Q: The target is an AMP-binding enzyme from Bradyrhizobium septentrionale, possibly one domain of it: MLLRHPAIAACAIYPLPSELGEDEVAAAVQLRPGHALEAIDVVKHCEGQIAHFAIPRFVRIVTEMPLTENGKIRKVVLRDAGMTADIWDREAAGYKPRR
The starting binder is a nanobody, numbered sequentially along its chain: QVQLQESGGGLVQAGGSLRLSCAVSGSIFGIIIMDWYRQAPGKQRELVASLSSFGRTEYADSVKGRFTITRDNAKNTVYLQMNSLKPEDTAVYYCHAKLYTPTDLRRPYDYWGQGTQVTVSS

Predicted starting complex, target first:
């Protein structure tokens, strides 16, 4: 589990192409019931936890995570969905993660 | 309940332009692909333009260079810009989407709009 946070029930890291066609790091994050977390706070949490190049550009807070029958995350569903309306883009928001 | 709603059809003279819109509403996890199909009287429905979630486009040979498919992800809306229209473009144009819903993430489903008439007069 790449992200450890009290509000996060599940997390998946997957690639999404940018508007220029380059692969960017995306994170899908499912919150624990009764908890709240904004997409920018996911990035802020990463700043103290993982290498700068691995910090997601795109964050998607999901209510349901696509799972296999064995309970593993089906990343193909996340990739196939692409750039969805609920994705937060930290570059569009002007946020630069601390090094 | 997912619904697709087309708009922008109508009557236009040859050489003119129209822009079709298709809005997808309802509970959506993600749209894999959005397409435009058309069906002229007495003919089978044919693919006109296709746009995948990662930006890959495909066009029927008969419309290449004249039609452009684009998507506004924030609005779950696809557009078909139709330029240099010809009488042979006259058809009912249908929006199609393949997408996942939050209630069944194990497989995607196909959805169709009711169609919008495009008539190109000579």
């Amino acid at each position: 589990m790449l992200l450890r946070h009290p509000a996060i029930a599940a997390c998946a890291i997957y690639p999404l192409p940018s508007e220029l066609g380059e692969d960017e790091v995306a994170a899908a994050v499912q919150l624990r019931p009764g908890h709240a977390l904004e997409a920018i706070d996911v990035v802020k949490h990463c700043e103290g936890q993982i290498a700068h190049f691995a910090i997601p550009r795109f964050v998607r807070i999901v209510t349901e995570m696509p799972l296999t029958e064995n309970g593993k995350i089906r990343k193909v569903v996340l990739r196939d969905a692409g750039m969805t309306a609920d994705i937060w883009d930290r570059e569009a928001a002007g946020y630069k993660p601390r090094r | 309940q997912v619904q697709l709603q087309e708009s922008g059809g109508g009557l236009v003279q040859a050489g003119g332009s129209l822009r079709l819109s298709c809005a997808v509403s309802g509970s959506i996890f993600g749209i894999i692909i959005m397409d435009w199909y058309r069906q002229a009287p007495g003919k089978q429905r044919e693919l006109v333009a296709s746009l995948s979630s990662f930006g890959r486009t495909e066009y029927a040979d008969s419309v290449k260079g004249r039609f452009t498919i684009t998507r506004d992800n924030a609005k779950n809306t696809v557009y078909l810009q139709m330029n240099s229209l010809k009488p042979e473009d006259t058809a009912v144009y249908y929006c199609h989407a393949k997408l996942y819903t939050p209630t069944d993430l194990r497989r995607p489903y196909d959805y169709w709009g009711q169609g919008t008439q495009v008539t190109v007069s000579s």
Structures and binding effects alike are computed predictions here, not laboratory measurements. The first step makes two replacements: phenylalanine in place of Ile31 in CDR1 and tyrosine in place of Pro102 in CDR3. How does the pair fare?

A: Predicted affinity decreases by a large margin, so the starting design remains the parent sequence. There, Ile31 lightly touches the target's Asp80 and Ala81, and Pro102 grazes its Glu64. With both larger aromatic residues present, the model finds no reliable placement for the complex. The contacts cannot say which replacement does the harm.

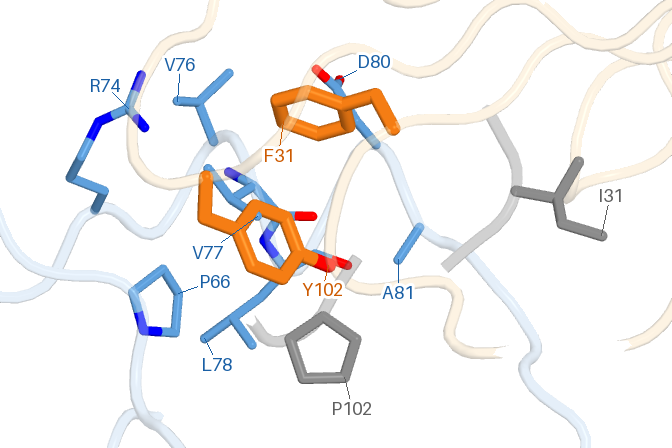
Phenylalanine in place of Ile31 and tyrosine in place of Pro102, laid onto the earlier pose, with old side chains gray, new ones orange and target residues, including Val77, Asp80 and Ala81, blue. Only one of the repeated predictions is pictured each time, with dashes for its possible hydrogen bonds; the text follows the consensus of the predictions, so the two can differ.

Q: What about two CDR3 replacements in the parent sequence: tryptophan in place of Tyr100 and tyrosine in place of Arg106?

A: This pair is strongly disfavored by the calculation, and neither is kept. Trp100 still packs against the target's Val77, as Tyr100 does. At position 106, the backbone hydrogen bond to the target's Arg74 disappears, leaving only slight contact with Leu67 and Arg74. That lost bond may contribute, but the two effects cannot be separated.

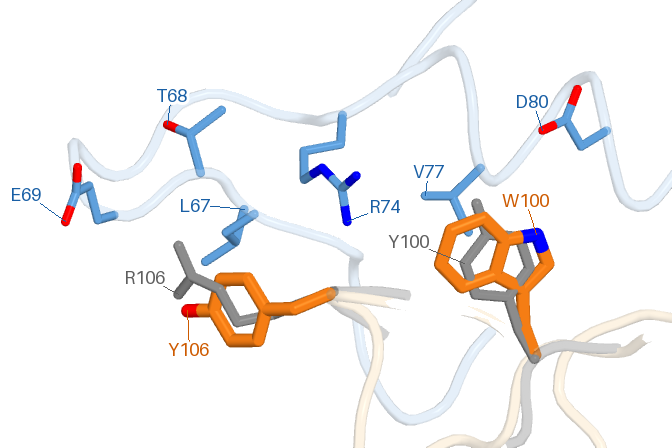
Tryptophan in place of Tyr100 and tyrosine in place of Arg106, near the target's Leu67, Arg74, Val77 and Asp80.

Q: The next step is leucine in place of Ile32, in CDR1. Does so conservative a replacement matter?

A: It is expected to reduce affinity greatly, and the parent sequence keeps Ile32. That isoleucine packs against the target's Asp80, whereas the leucine variant yields no dependable model of the complex. The two side chains are similar in size and both nonpolar, so the contacts leave the size of the loss unexplained.

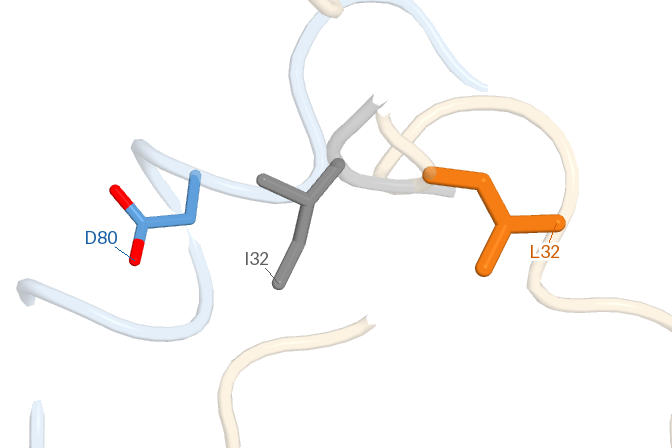
Leucine in place of Ile32, laid onto the earlier pose beside the target's Asp80.

Q: Now two neighbors in CDR3 change together: arginine in place of Pro102 and serine in place of Thr103. What is the result?

A: The pair is superior by the score, a plain gain, and both replacements enter the parent sequence. Pro102 only brushes the target's Glu64, while Arg102 forms a salt bridge with it, despite lying near the like-charged Arg60. Residue 103 has no steady target contact before or after. Tyr100 also gains a hydrogen bond to the target's Asp80. Opposite charges at Arg102 and Glu64 probably help, though this step does not isolate either replacement.

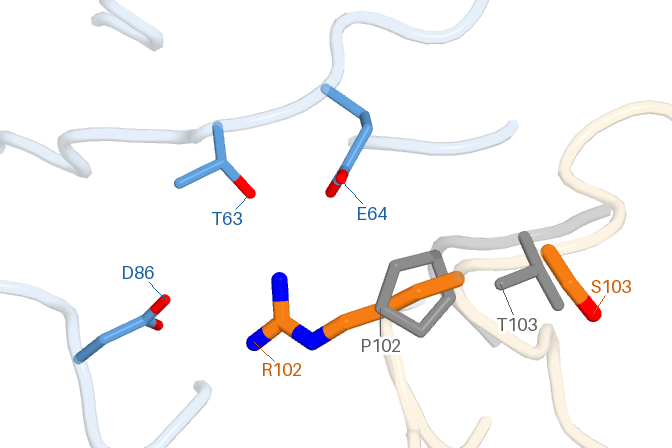
Arginine in place of Pro102 and serine in place of Thr103, with the target's Thr63, Glu64 and Asp86.

Q: Suppose leucine now takes the place of Arg102, leaving Ser103 alone. Where does that lead?

A: Predicted affinity is much lower than for the parent sequence, so Arg102 stays. Leucine carries no charge and cannot make the salt bridge to the target's Glu64, a likely part of the loss. The complex also loses its confident placement, so no new contacts can be compared. This single replacement shows that arginine is preferred to leucine here, but does not measure arginine against the original proline.

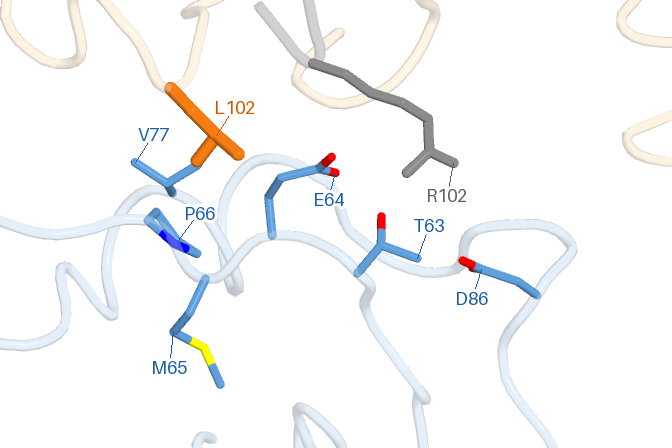
Leucine in place of Arg102, laid onto the earlier pose near the target's Glu64, Pro66 and Val77.

Q: Moving to CDR2, what does histidine do in place of Ser53?

A: By the score it is inferior to the parent sequence, though the drop is not among the large ones; Ser53 is retained. The serine side chain hydrogen-bonds to the backbone of the target's Asp80. His53 bonds to the backbones of both Arg79 and Asp80 and packs against Asp80 and Gly82. More contacts accompany a worse prediction, and the contact list does not explain why.

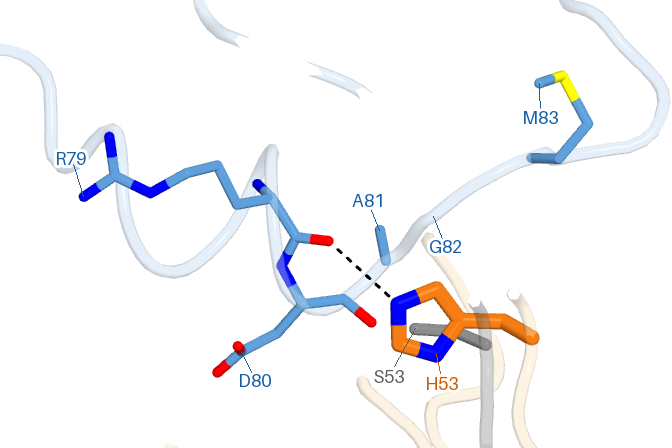
Histidine in place of Ser53, among the target's Arg79, Asp80, Gly82 and Met83.

Q: Back in CDR1, how does glutamine in place of Ile31 compare?

A: The calculation disfavors it heavily, leaving the parent sequence unchanged. Ile31 has only light contact with the target's Asp80 and Ala81, and the glutamine variant has no trustworthy pose. Exchanging a nonpolar side chain for a polar one may be unfavorable, but the small contact lost does not account for so large an effect.

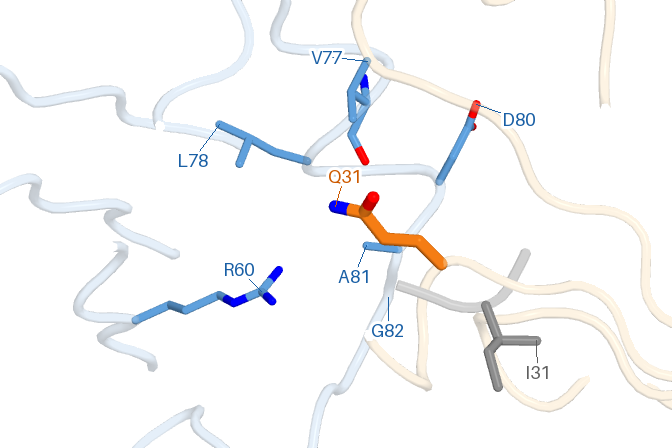
Glutamine in place of Ile31, laid onto the earlier pose near the target's Val77, Asp80 and Ala81.

Q: And asparagine in place of Gly30, also in CDR1?

A: A large reduction in affinity is expected, and Gly30 remains. This glycine sits lightly against the target's Ala81 and Thr84. Asparagine adds a side chain where there was none, and the model no longer places the complex with confidence. Limited room is a plausible reason, not an established one.

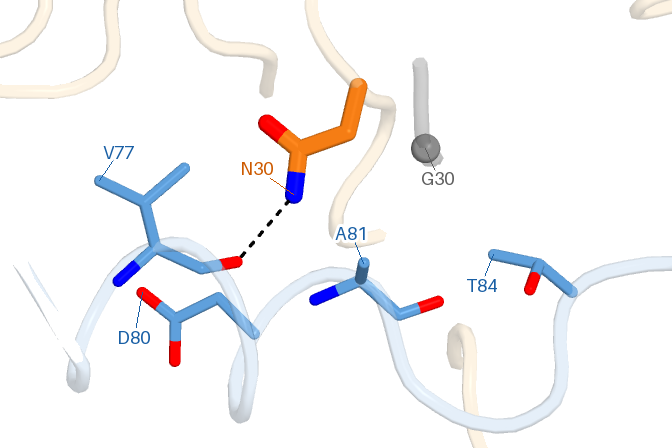
Asparagine in place of Gly30, near the target's Asp80, Ala81 and Thr84.

Q: In CDR3, valine in place of Leu105 trims the side chain slightly. What follows?

A: Predicted affinity falls sharply, and the parent sequence keeps Leu105. Leucine packs against the target's Glu64 and Pro66, while its backbone hydrogen-bonds to Arg74. Valine retains the Pro66 contact and the backbone bond but loses the packing on Glu64. The salt bridge between the binder's Arg102 and Glu64 vanishes too. Valine's smaller size probably leaves this patch less well filled.

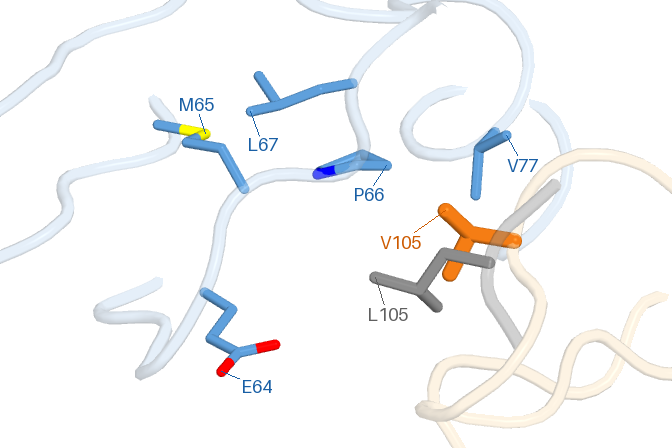
Valine in place of Leu105, with the target's Glu64, Pro66 and Val77.

Q: What if proline takes the place of Ile31?

A: Proline is far inferior by the score, so Ile31 is still carried forward. The isoleucine's slight contacts with the target's Asp80 and Ala81 give way to a complex without a confident arrangement. Those contacts are too few to explain the size of the drop.

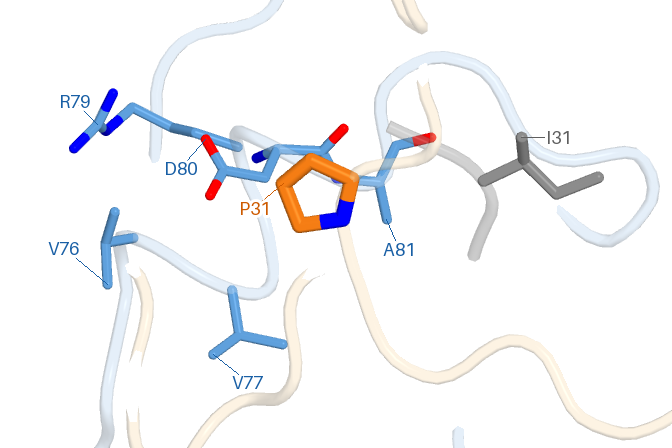
Proline in place of Ile31, laid onto the earlier pose near the target's Val77, Asp80 and Ala81.

Q: Consider serine in place of Tyr100 in CDR3.

A: Its predicted affinity is much lower, and Tyr100 stays in the parent sequence. The tyrosine packs against the target's Val77 and hydrogen-bonds to Asp80. Serine keeps a hydroxyl group but is far smaller and lacks the aromatic ring, which likely costs the packing. No reliable pose emerges.

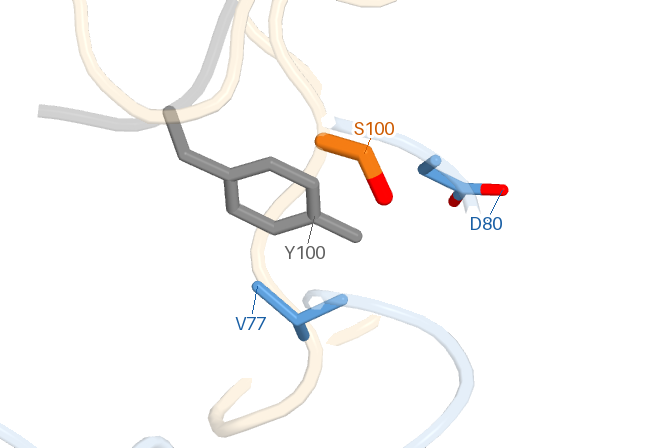
Serine in place of Tyr100, laid onto the earlier pose beside the target's Val77 and Asp80.

Q: Position 32 in CDR1 comes up again, this time with lysine in place of Ile32. How does it score?

A: It is favored by the calculation, a plain improvement, and Lys32 joins the parent sequence. Ile32 packs against the target's Asp80; Lys32 keeps that packing and adds a salt bridge. Tyr100 now packs against Asp80 as well. The likely reason is charge: a positive side chain suits the acidic Asp80 better than a nonpolar one.

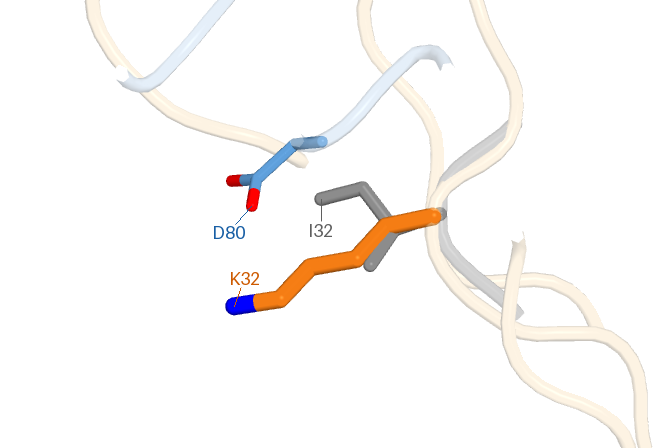
Lysine in place of Ile32, beside the target's Asp80.

Q: Would tyrosine in place of Lys32 serve as well?

A: No: affinity is predicted to drop steeply, and Lys32 stays. Tyrosine lacks the positive charge that pairs with the target's Asp80, a probable cause of the loss. The variant has no confident pose from which to read replacement contacts.

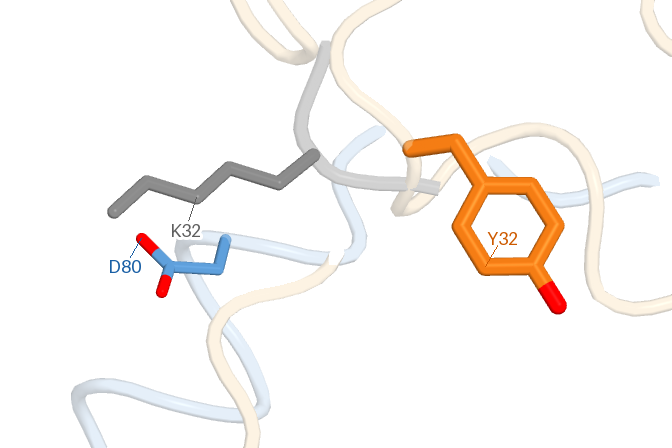
Tyrosine in place of Lys32, laid onto the earlier pose beside the target's Asp80.

Q: The next step combines CDR2 and CDR3: glycine in place of Ser53 and serine in place of Tyr100. What happens?

A: The pair is expected to reduce affinity greatly, and the parent sequence is unchanged. Gly53 has no side chain to bond to the backbone of the target's Asp80; its own backbone bonds to that of Met83 instead. Ser100 keeps only faint contact with Val77, losing its links to Asp80. Elsewhere, the backbone bonds from Leu105 and Arg106 to the target's Arg74 are lost, and framework Asn73 moves its packing from Met83 to Ala85. Losing tyrosine's bulk probably matters, but the shares of the two replacements are unresolved.

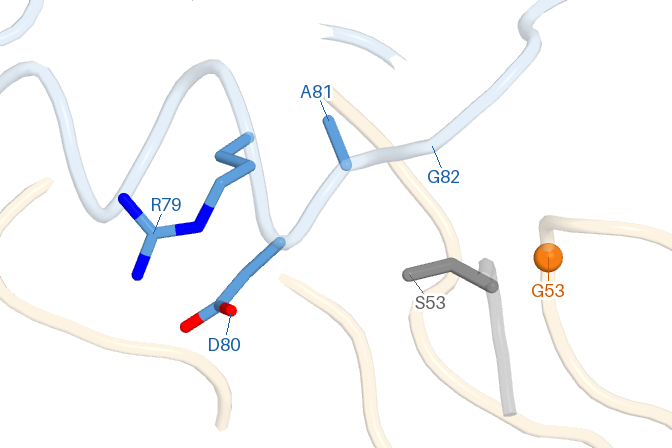
Glycine in place of Ser53, with the target's Arg79, Asp80, Ala81 and Gly82.

Q: Two CDR1 replacements now: aspartate in place of Gly30 and valine in place of Lys32?

A: Together they are disfavored by a wide margin, and neither is adopted. Gly30 lightly touches the target's Ala81 and Thr84, while Lys32 pairs with Asp80. Valine removes that positive charge and aspartate adds a negative one nearby, so a poorer charge match with Asp80 is a reasonable inference. The complex has no dependable pose, and the blame cannot be divided.

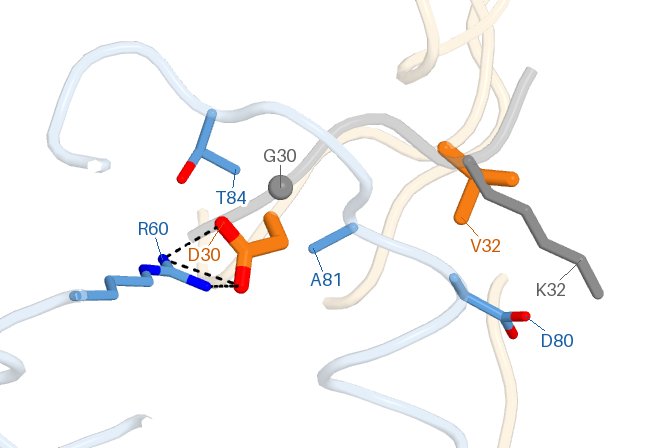
Aspartate in place of Gly30 and valine in place of Lys32, with the target's Arg60, Asp80, Ala81 and Thr84.

Q: How about leucine in place of Phe29 together with methionine in place of Lys32, both in CDR1?

A: Predicted affinity decreases severely, so the parent sequence keeps both residues. Phe29 packs against the target's Arg60, Val62, Pro66, Val77, Leu78 and Ala81, and its backbone hydrogen-bonds to Arg60. Lys32 supplies the salt bridge to Asp80. Methionine cannot replace that charge, which probably hurts, but the effect of losing the aromatic ring at position 29 is not isolated. Confidence in the pose is lost.

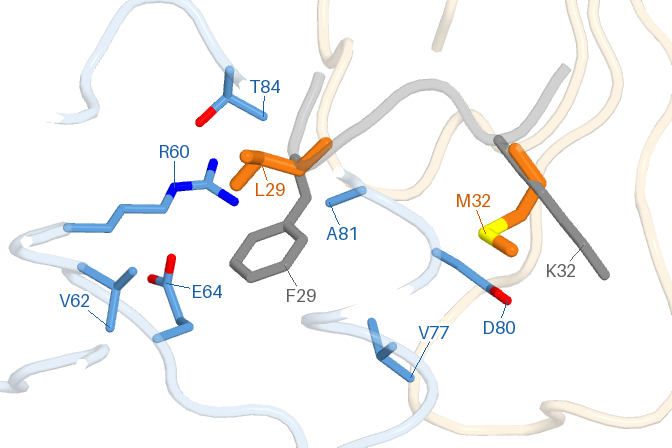
Leucine in place of Phe29 and methionine in place of Lys32, laid onto the earlier pose near the target's Arg60, Val62, Val77 and Asp80.

Q: In CDR3, what comes of leucine in place of Arg102 and glycine in place of Arg106?

A: The pair is far inferior by the score, and the parent sequence stands. In that parent, Arg102 lies near the target's like-charged Arg60, with no salt bridge to Glu64 now listed, and the backbone of Arg106 bonds to Arg74. Neither new residue holds a steady target contact. The nanobody shifts on the target, and Leu105 also loses its backbone bond to Arg74. The shift fits the poor result, but its cause cannot be assigned to one replacement.

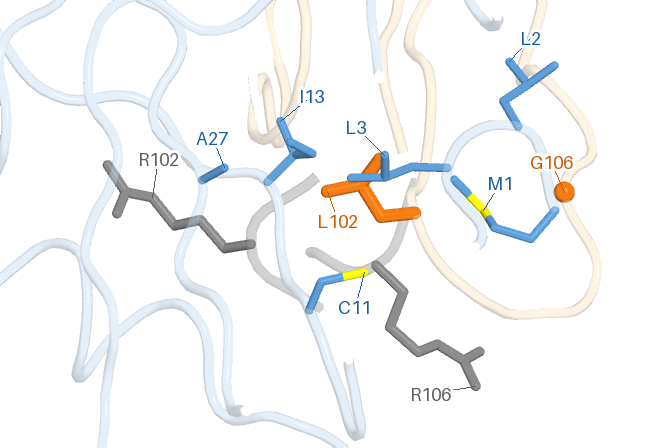
Leucine in place of Arg102 and glycine in place of Arg106, with the old binder laid onto the new pose and the target's Met1, Leu2, Leu3, Cys11, Ile13 and Ala27 drawn.

Q: Which sequence is the overall best, then?

A: It is the parent sequence formed when Lys32 is added to Arg102 and Ser103. Its predicted affinity is much higher than the starting design's, and its modelled interface is confident.
The best design: QVQLQESGGGLVQAGGSLRLSCAVSGSIFGIKIMDWYRQAPGKQRELVASLSSFGRTEYADSVKGRFTITRDNAKNTVYLQMNSLKPEDTAVYYCHAKLYTRSDLRRPYDYWGQGTQVTVSS

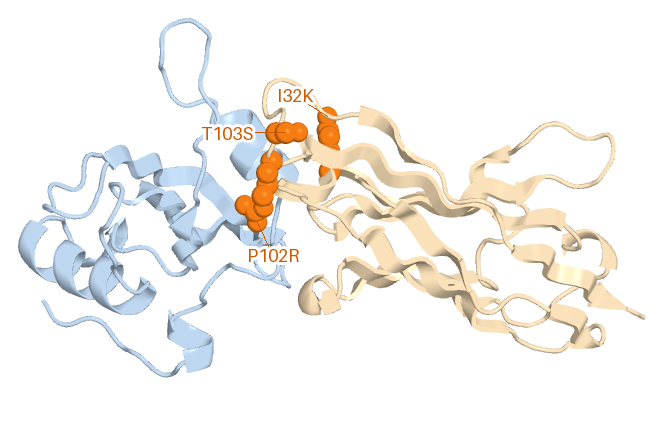
The whole final complex, with the target pale blue, the binder pale orange and the side chains that differ from the start shown as orange spheres.

Q: What does this target want from a binder?

A: The predictions favor a positive side chain at position 32, facing the target's Asp80. Lysine improves on isoleucine there, while leucine and tyrosine fail alone and valine and methionine fail in pairs. At position 100, they favor tyrosine, which reaches both Val77 and Asp80; serine is much too small, and tryptophan fails only in a pair. Leu105 fills the patch by Glu64 and Pro66 better than the shorter valine.

Arginine is preferred to leucine at position 102, but its advantage over proline is seen only alongside Ser103, and its salt bridge to Glu64 is absent from the final model. Ser53 suits the backbone of Asp80; histidine is worse despite extra contacts, so counting contacts is a poor guide. Gly30 and Ile31 are best left alone, although their light contacts do not explain why.

Phe29 spans a broad, largely nonpolar patch, and Arg106 offers a backbone bond to Arg74, but both are tested only in pairs. Phe54, which packs against Pro17 and Arg79, and Asn73, which bonds to the backbone of Met83, are never replaced, so their importance remains open. Above all, the predictions advise against removing the positive charge opposite Asp80 or shrinking the side chains at positions 100 and 105.